# Fitting a minibinder to ankyrin repeat protein 20A5

How can a small helical protein cover exposed hydrophobic side chains while accommodating the charged groups among them? That is the problem posed by the helices and loops of this site on human putative ankyrin repeat domain-containing protein 20A5.

Target sequence: MKLFGFRSRRGQTVLGSIDHLYTGSGYRIRYSELQKIHKAAVKGDAAEMERCLARRSGDLDALDKQHRTALHLACASGHVKVVTLLVNRKCQIDIYDKENRTPLIQAVHCQEEACAVILLEHGANPNLKDIYGNTALHYAVYSESTSLAEKLLFHGENIEALDKV

Starting 92-residue binder: MSEHLSAAERYRRERIRFVKRMLKAINRWIEYAEKIKDGKPIDQDEFDRFYHRPMSLLFYIFVKGVKDPEEALRRLYRRKREIERELYELTN

In silico complex, binder last:
């Protein structure tokens, strides 16, 4: 598509790679395939999450069959209280699922700004790429979420500044 | 020396730098939109490099799907005024 005369030299828009994305509004959930901690994350049940971690703290970063942690699932579902609980327990923030999506990418793709902000404040790297080469920024721009795109850029610059001691 | 600054002042300085970079990027978008409006040629390689920069991508939404350069310019200038207002408040 032409944009008042603008186009990339290859004939692709900057957002052309997004067309190869998962097209659903979020994760597809096969409940029978989830451990209890993942079910609690999907439901947003913070009390059950606490009980799961009290029984087996090692489940904090447990992967389901799609390589998703409880954090992935809570972020995709917008369950702010569960996300806050998990990050305060020092879960791994930037774990990839099977599509190389981080919890941040999923939060942004599902338009869960509150979850994305929590992740950024806890050190999520906004520059990590999924299997299509897309960062969270690409999904924010695709969704026309200008405020979130700006926040992603701002936090990305701070991460790079810390690398230059 | 920077360790003597409050967290709020460090944030403010970082925000000022970021807002100035936003202004540079949106001004480049305005320059391209003005060239198209005036029928002037665009260096396609230069535009491709600019277009794919993350800061440039931030403003893509204001030109996405717009066929009339005048409308793109109206959207870009409206956003630019908001950014200038923020910079003024951060520096005054």
């Amino acid at each position: 598509m032409k944009l008042f005369g603008f186009r990339s030299r290859r004939g692709q828009t900057v957002l052309g790679s997004i067309d190869h994305l998962y097209t659903g509004s979020g994760y597809r959930i096969r409940y029978s395939e989830l451990q209890k901690i993942h079910k609690a994350a999907v439901k947003g049940d913070a009390a059950e999450m606490e009980r799961c971690l009290a029984r087996r703290s090692g489940d904090l970063d447990a992967l389901d069959k799609q390589h998703r942690t409880a954090l992935h699932l809570a972020c995709a579902s917008g369950h702010v209280k569960v996300v806050t609980l998990l990050v305060n327990r020092k879960c791994q923030i930037d774990i990839y699922d099977k599509e190389n999506r981080t919890p941040l990418i999923q939060a942004v793709h599902c338009q869960e700004e509150a979850c994305a902000v929590i992740l950024l404040e806890h050190g999520a790297n906004p520059n990590l790429k999924d299997i299509y080469g897309n960062t969270a920024l690409h999904y924010a721009v695709y969704s026309e979420s200008t405020s979130l795109a700006e926040k992603l850029l701002f936090h990305g610059e701070n991460i790079e500044a810390l690398d230059k001691v | 020396m920077s360790e003597h600054l409050s967290a709020a002042e460090r944030y403010r300085r970082e925000r000022i730098r970021f807002v100035k970079r936003m202004l540079k990027a949106i001004n480049r978008w305005i320059e391209y939109a003005e060239k198209i409006k005036d029928g002037k040629p665009i260096d396609q390689d230069e535009f491709d490099r600019f277009y794919h920069r993350p800061m440039s991508l931030l403003f893509y939404i204001f030109v996405k799907g717009v066929k009339d350069p005048e409308e793109a310019l109206r959207r870009l200038y409206r956003r630019k005024r908001e950014i200038e207002r923020e910079l003024y408040e951060l520096t005054n």

Every structure and binding verdict here is a computed prediction, not a measurement. Replacements are always in the binder, and each variant is built from and compared with the working design, the best so far.

## p.Glu14Arg, p.Met22Arg and p.Lys67Arg

In helix 1, Glu14 rests against target Phe154 and Met22 against target Glu150; loop residue Lys67 grazes target Phe4. Is this variant a tighter or a looser binder?

Tighter, by prediction, and it becomes the working design. Arg14 hydrogen-bonds to the backbone of target Phe154 and reaches Asn158, Arg22 forms a salt bridge with Glu150, and Arg67 grazes Met1. Positive charge plausibly suits this acidic stretch, although the binder shifts and its Arg15 loses a bridge to Glu150.

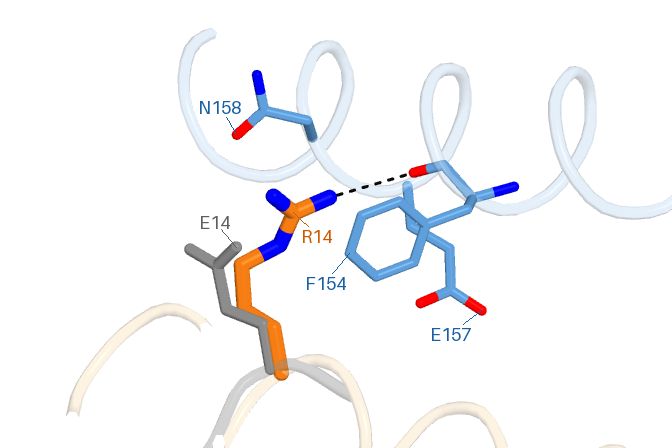
p.Glu14Arg (old side chain gray, new orange) with target Phe154, Glu157 and Asn158 (blue). The close-ups each come from a single predicted structure, whose polar contacts are dashed; the discussion ignores those that don't recur across predictions.

## p.Ile36Val, p.Arg53Asn and p.Pro69Ala

Ile36 (helix 1) contacts target Phe4, Arg53 (loop) has no lasting partner, and Pro69 (helix 4) brushes target Leu3. Do these replacements bring stronger binding?

No; predicted binding roughly matches the working design. Val36 meets target Phe4 and Phe6, and Ala69 meets Phe4, but the added contacts bring no net benefit.

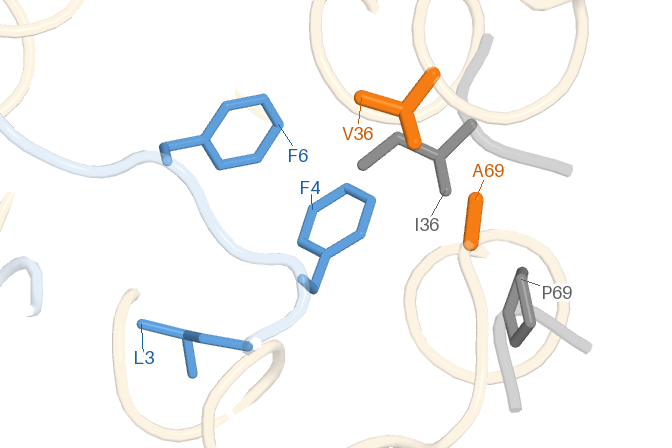
p.Ile36Val and p.Pro69Ala with target Leu3, Phe4 and Phe6.

## p.Arg22Gln, p.Tyr51Ala and p.Phe62Tyr

Arg22 pairs with target Glu150, Tyr51 (helix 2) hydrogen-bonds to the target backbone at Val14 and Leu15, and Phe62 (helix 3) skims Thr146. Does the binder become stickier?

No, about equally sticky in the model. All three new residues make only glancing contact. The binder moves and its Arg15 bridges to target Glu150 again, perhaps compensating.

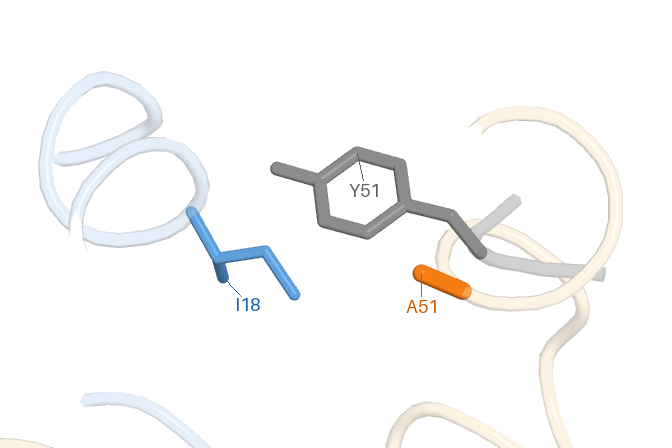
p.Tyr51Ala with target Ile18, the old binder overlaid on the new pose.

## p.Pro54Met, p.Leu57Gln, p.Tyr60Ile and p.Arg79Lys

In helix 3, Pro54 grazes target Leu137 and Leu153, Leu57 meets His138, and Tyr60 covers Val14, Leu15 and Val141. Arg79 (helix 4) pairs with target Glu150. For someone ordering this variant, is it better or worse?

Far worse; predicted binding drops, and no reliable arrangement emerges. Disrupting helix 3's hydrophobic face is a plausible cause, though no replacement is isolated.

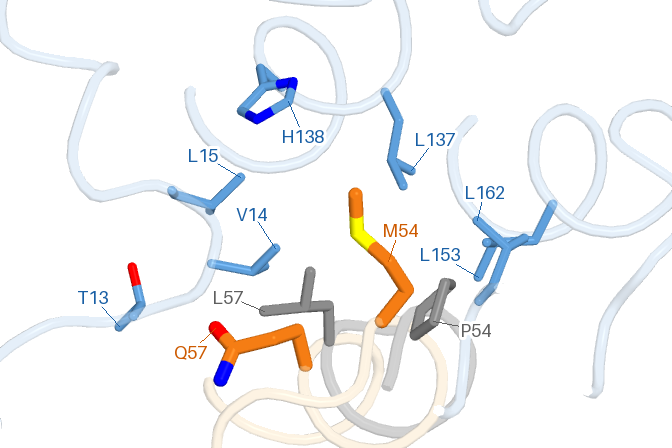
p.Pro54Met and p.Leu57Gln with target Val14, Leu137, His138 and Leu153.

## p.Tyr32Trp, p.Ile36Met, p.Asp48Thr and p.Ile61Val

Tyr32 (helix 1) brushes target Phe4, which Ile36 also contacts. Asp48 (helix 2) lacks a stable partner, while Ile61 (helix 3) lies against target Val141, Glu144 and Thr146. Are these replacements a help, a hindrance or neither?

Neither, the model suggests. Met36 keeps target Phe4, Trp32 and Thr48 stay unengaged, and the shorter Val61 retains only Glu144. New contacts with target Gly5 and Ile18 may offset the losses.

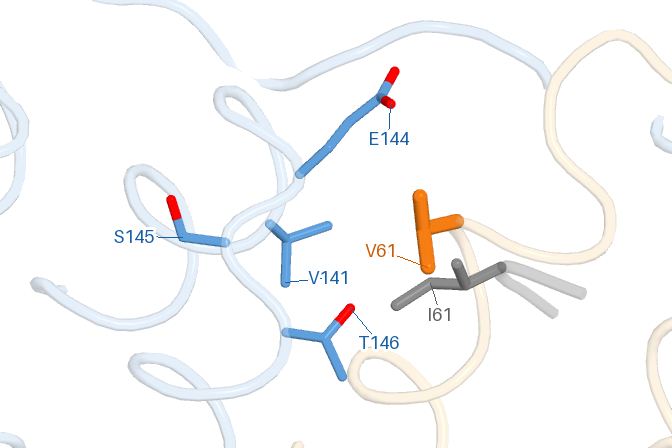
p.Ile61Val with target Val141, Glu144 and Thr146.

## p.Gln44Tyr, p.Leu57Phe and p.Leu58Ser

Gln44 (helix 2) is unengaged. Leu57 meets target His138, and neighboring Leu58 nestles against target Ala149, Glu150 and Leu153. Is binding tighter or looser?

Far looser, as computed. The binder docks differently, with Tyr44 at target Ile18, Phe57 at His109 and Cys110, and Ser58 at Gln111 and Tyr142. A bulky ring and a small polar group probably cannot reproduce the leucines' fit.

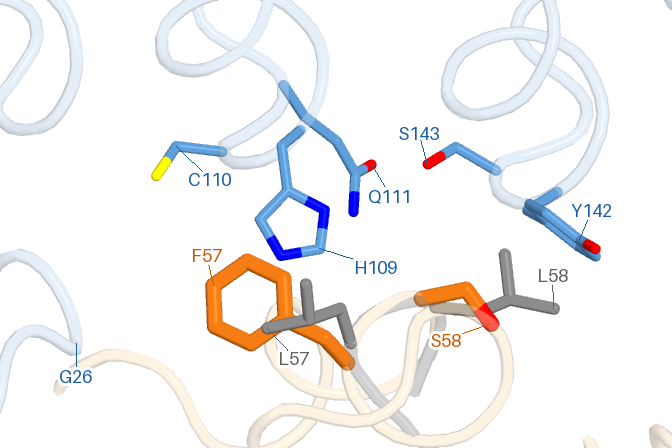
p.Leu58Ser and p.Leu57Phe with target His109, Cys110, Gln111 and Tyr142, the old binder overlaid on the new pose.

## p.Tyr32Ile, p.Gln44Trp and p.Pro54Tyr

Tyr32 lightly touches target Phe4, Gln44 has no partner, and Pro54 skims target Leu137 and Leu153. Does stronger binding result?

No, predicted binding weakens greatly, and the binder cannot be placed with confidence. The old contacts are too slight to explain this; proline's rigidity may matter at the start of helix 3.

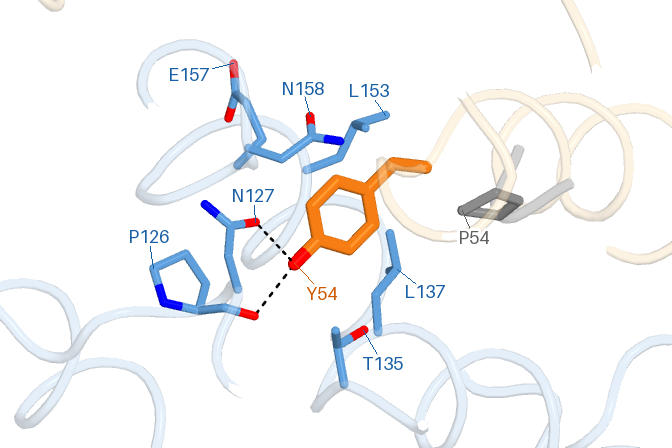
p.Pro54Tyr with target Leu137, Leu153 and Glu157.

## p.Leu58Ile, p.Ile61Phe and p.Val66Phe

Leu58 contacts target Ala149, Glu150 and Leu153; Ile61 contacts Val141, Glu144 and Thr146; loop residue Val66 grazes Leu3. Is this variant stickier?

No, its modelled stickiness is similar. Ile58 keeps target Leu153, Phe61 keeps Glu144 and Thr146, and Phe66 finds Phe6. Staying hydrophobic may make these changes of shape tolerable.

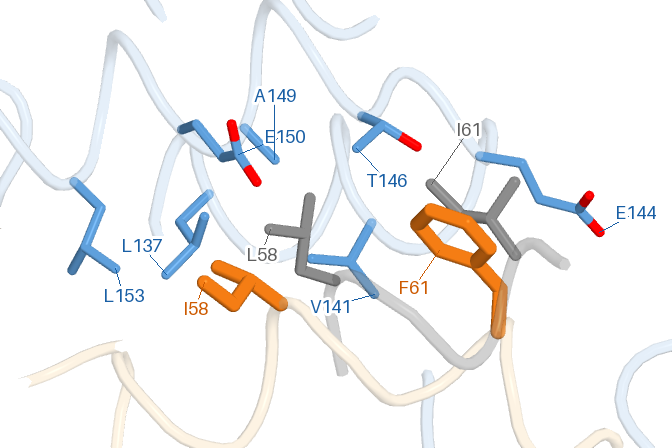
p.Leu58Ile and p.Ile61Phe with target Glu144, Thr146 and Leu153.

## p.Arg15Lys, p.Tyr51Ser and p.Pro54Ile

Arg15 (helix 1) leans on target Phe154, Tyr51 bonds to the Val14 and Leu15 backbone, and Pro54 brushes Leu137 and Leu153. Would this be a better or worse binder to order?

Much worse by prediction, with no dependable docking. Every variant lacking Pro54 has fared this way, suggesting a structural role, although other replacements always accompany its loss.

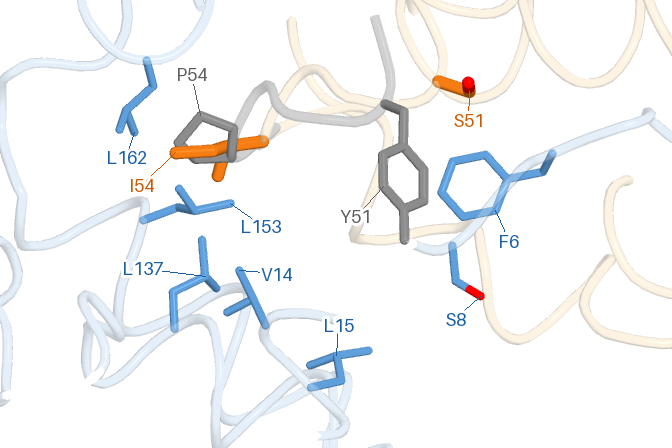
p.Tyr51Ser and p.Pro54Ile with target Val14, Leu15, Leu137 and Leu153.

## p.Arg14Glu, p.Arg22Met, p.Ile36Glu and p.Asp48Asn

Arg14 engages target Phe154 and Asn158, Arg22 pairs with Glu150, Ile36 meets Phe4, and Asp48 is unengaged. Is this binder tighter or looser?

Neither; expected affinity is about unchanged. Glu14 and Met22 still touch target Phe154 and Glu150, and Asn48 grazes Phe6. A hydrogen bond from Glu36 to the target's Leu3 backbone, with Arg15's restored salt bridge, may cover for the missing arginines.

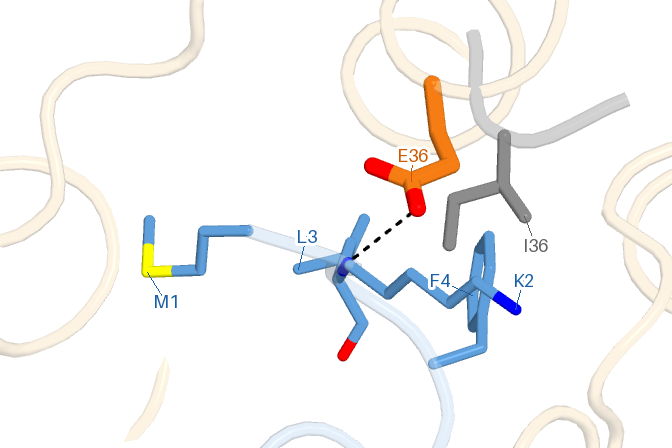
p.Ile36Glu with target Lys2, Leu3 and Phe4.

## p.Ile36Lys, p.Tyr51Ser and p.His52Phe

Ile36 touches target Phe4, Tyr51 holds Val14 and Leu15, and His52 (helix 2) has no lasting contact. Do these replacements make the binder stickier?

No, the prediction is about level. Lys36 lies along target Phe4 and Phe6. Ser51 lets go, but Phe52 spreads over target Arg10, Gln12, Thr13 and Val14, so one ring may substitute for another.

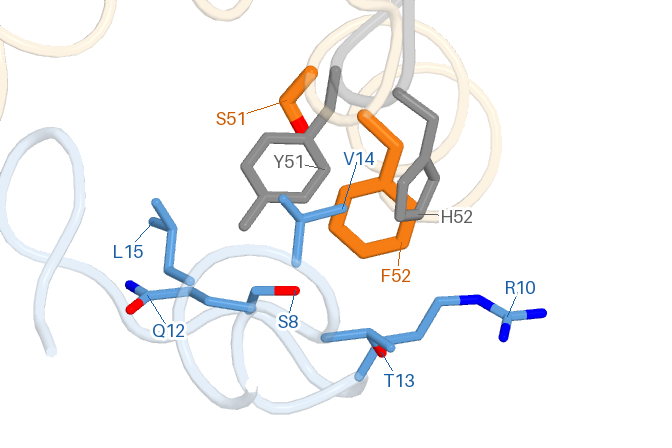
p.His52Phe and p.Tyr51Ser with target Arg10, Gln12, Thr13 and Val14.

## p.Glu31Arg, p.Glu46Ala and p.Tyr51Ala

Neither Glu31 (helix 1) nor Glu46 (helix 2) has a regular partner, whereas Tyr51 bonds to target Val14 and Leu15. What is the verdict: help, hindrance or neither?

Neither, really, as modelled. Arg31 and Ala46 remain unengaged, and Ala51 touches target Val14 in a shifted complex. The tyrosine's hydrogen bonds again appear dispensable.

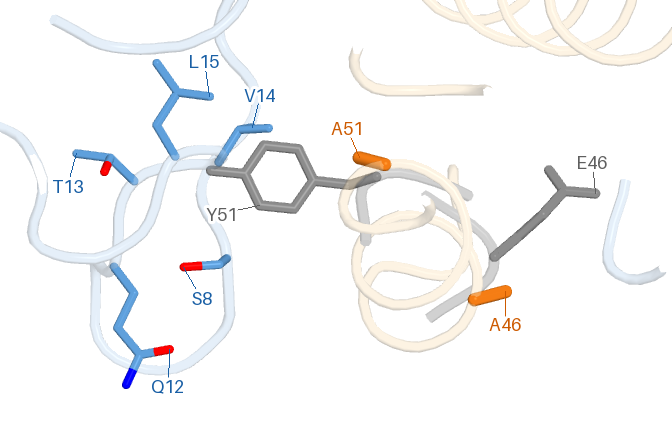
p.Tyr51Ala and p.Glu46Ala with target Ser8, Val14 and Leu15.

## p.Arg14Leu, p.Ile36Val, p.Phe62His and p.Val63Trp

Arg14 hydrogen-bonds to target Phe154, Ile36 meets Phe4, Phe62 skims Thr146, and Val63 (helix 3) contacts Leu3. Is the result stickier?

No, it is predicted to be less sticky. Leu14 touches target Phe154, Asn158 and Ala161 without the hydrogen bond, Val36 and Trp63 both meet Leu3 and Phe4, and His62 still skims Thr146. Tryptophan's bulk might displace the binder, but the contacts identify no clear cause.

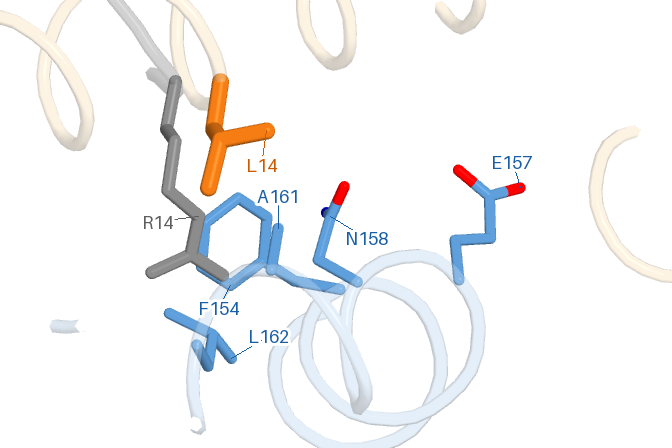
p.Arg14Leu with target Phe154, Asn158 and Ala161.

## p.Gln44Trp, p.Tyr51Ala, p.Val66Ala and p.Arg67Lys

Gln44 is unengaged, Tyr51 holds target Val14 and Leu15, and Val66 and Arg67 graze target Leu3 and Met1, respectively. If ordered, should this variant bind better or worse?

About the same, by computation. Trp44 covers target Gly5 through Ser8 and Ala66 meets Phe4, while Ala51 and Lys67 make faint contact. Lost packing at target His138, Glu150 and Glu157 may cancel the gains.

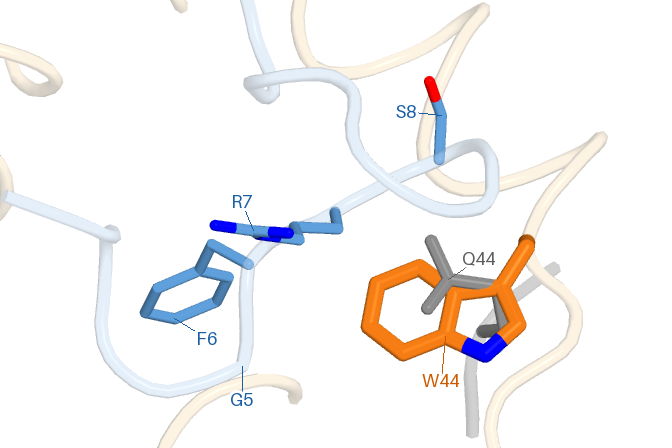
p.Gln44Trp with target Gly5, Phe6, Arg7 and Ser8.

## p.Ile36Val, p.Gln44Trp and p.Met55Tyr

Ile36 contacts target Phe4, Gln44 has no partner, and Met55 (helix 3) only brushes target Leu153 and Glu157. Do these replacements help, hinder or do neither?

They help slightly in the prediction, and all are carried forward. Val36 and Trp44 reach target Phe6, while Tyr55 rests on Leu153 and hydrogen-bonds to Glu157. A ring bearing a hydroxyl plausibly suits that mixed patch, though the credit cannot be divided.

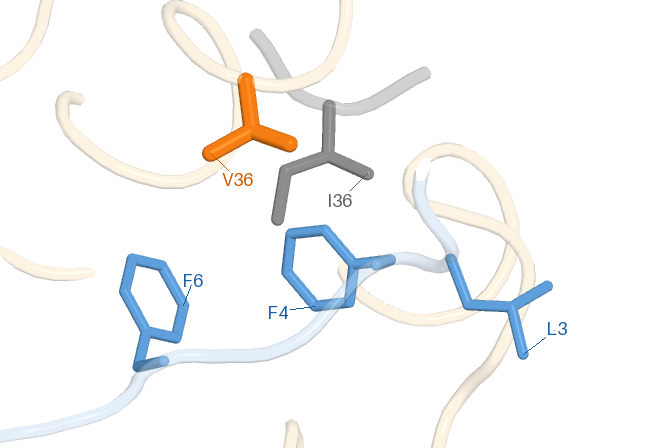
p.Ile36Val with target Leu3, Phe4 and Phe6.

## p.His4Gly, p.Tyr51Ala, p.Pro69Ala and p.Thr91Glu

Tyr51 now simply rests on target Val14, and Pro69 on target Phe4. Binder His4 (loop) and Thr91 (helix 4) are unengaged. Is this variant tighter or looser?

Slightly tighter, as modelled, and it becomes the working design. Ala51 grazes target Val14, the other new residues make no lasting contact, and binder Tyr60 gains target Val141. These contacts do not clearly explain the improvement.

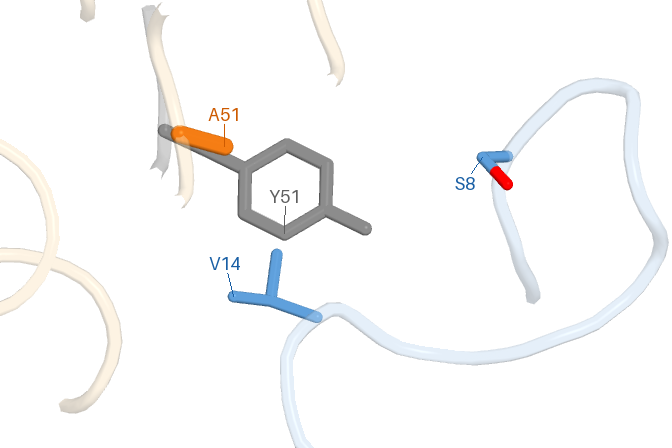
p.Tyr51Ala with target Ser8 and Val14.

## p.Arg21Asn, p.Trp29Phe, p.Trp44Glu and p.Ala51Ile

In helix 1, Arg21 pairs with target Glu157 and Trp29 meets Phe4. Trp44 now covers target Met1, Ser8 and Arg9, and Ala51 grazes Val14. Does binding strengthen?

No; predicted binding is similar, so the working design stands. Asn21 and Glu44 make only faint contact, Phe29 keeps target Phe4, and Ile51 settles against Val14. Binder Arg17 takes over the bridge to target Glu157, possibly compensating.

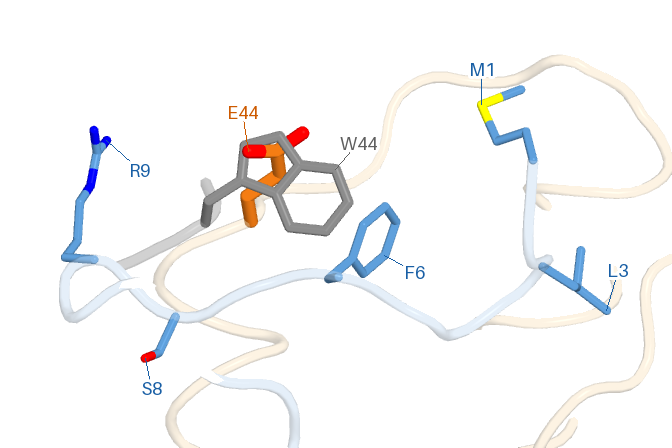
p.Trp44Glu with target Met1, Phe6, Ser8 and Arg9.

## What this target wants

The best design overall carries p.His4Gly, p.Glu14Arg, p.Met22Arg, p.Ile36Val, p.Gln44Trp, p.Tyr51Ala, p.Met55Tyr, p.Lys67Arg, p.Pro69Ala and p.Thr91Glu. It is predicted to bind far better than the start, with moderate confidence in its interface.

Its sequence: MSEGLSAAERYRRRRIRFVKRRLKAINRWIEYAEKVKDGKPIDWDEFDRFAHRPYSLLFYIFVKGVRDAEEALRRLYRRKREIERELYELEN

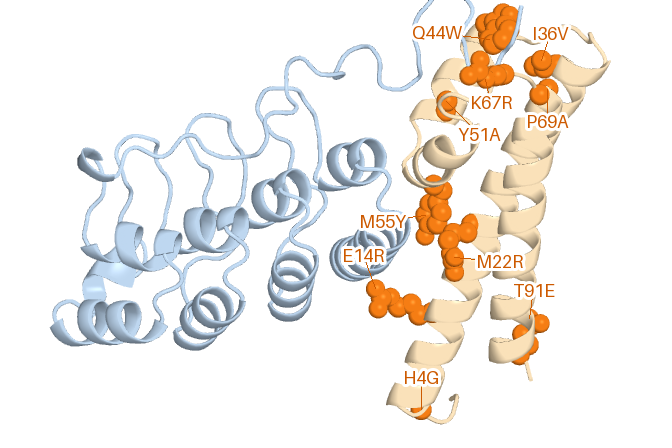
The final complex, target pale blue and binder pale orange, with side chains that differ from the start as orange spheres.

The predictions favor a largely hydrophobic helix 3: Leu57 against target Leu137 and His138, an aliphatic residue at 58 against Leu153, Tyr60 across Val14, Leu15 and Val141, and a nonpolar residue at 61. Tyr55 adds a hydrogen bond alongside. Binder Tyr11 and Phe18 cover target Phe154, while Trp29, Ala33, Val63, Val66 and Ala72 surround target Phe4.

Around these patches, the models favor complementary charges. Binder Arg22 and Arg79 meet target Glu150, Arg21 meets Glu157, and Lys64 meets Glu144; binder Asp45 and Asp48 pair with target Arg9 and Arg10. Some bridges appear replaceable by a neighbor's, and binder positions 36 and 51 accept varied side chains.

The predictions argue against replacing Pro54 or putting polar residues at binder positions 57 and 58, with the caution that each such change is seen only in combination with others.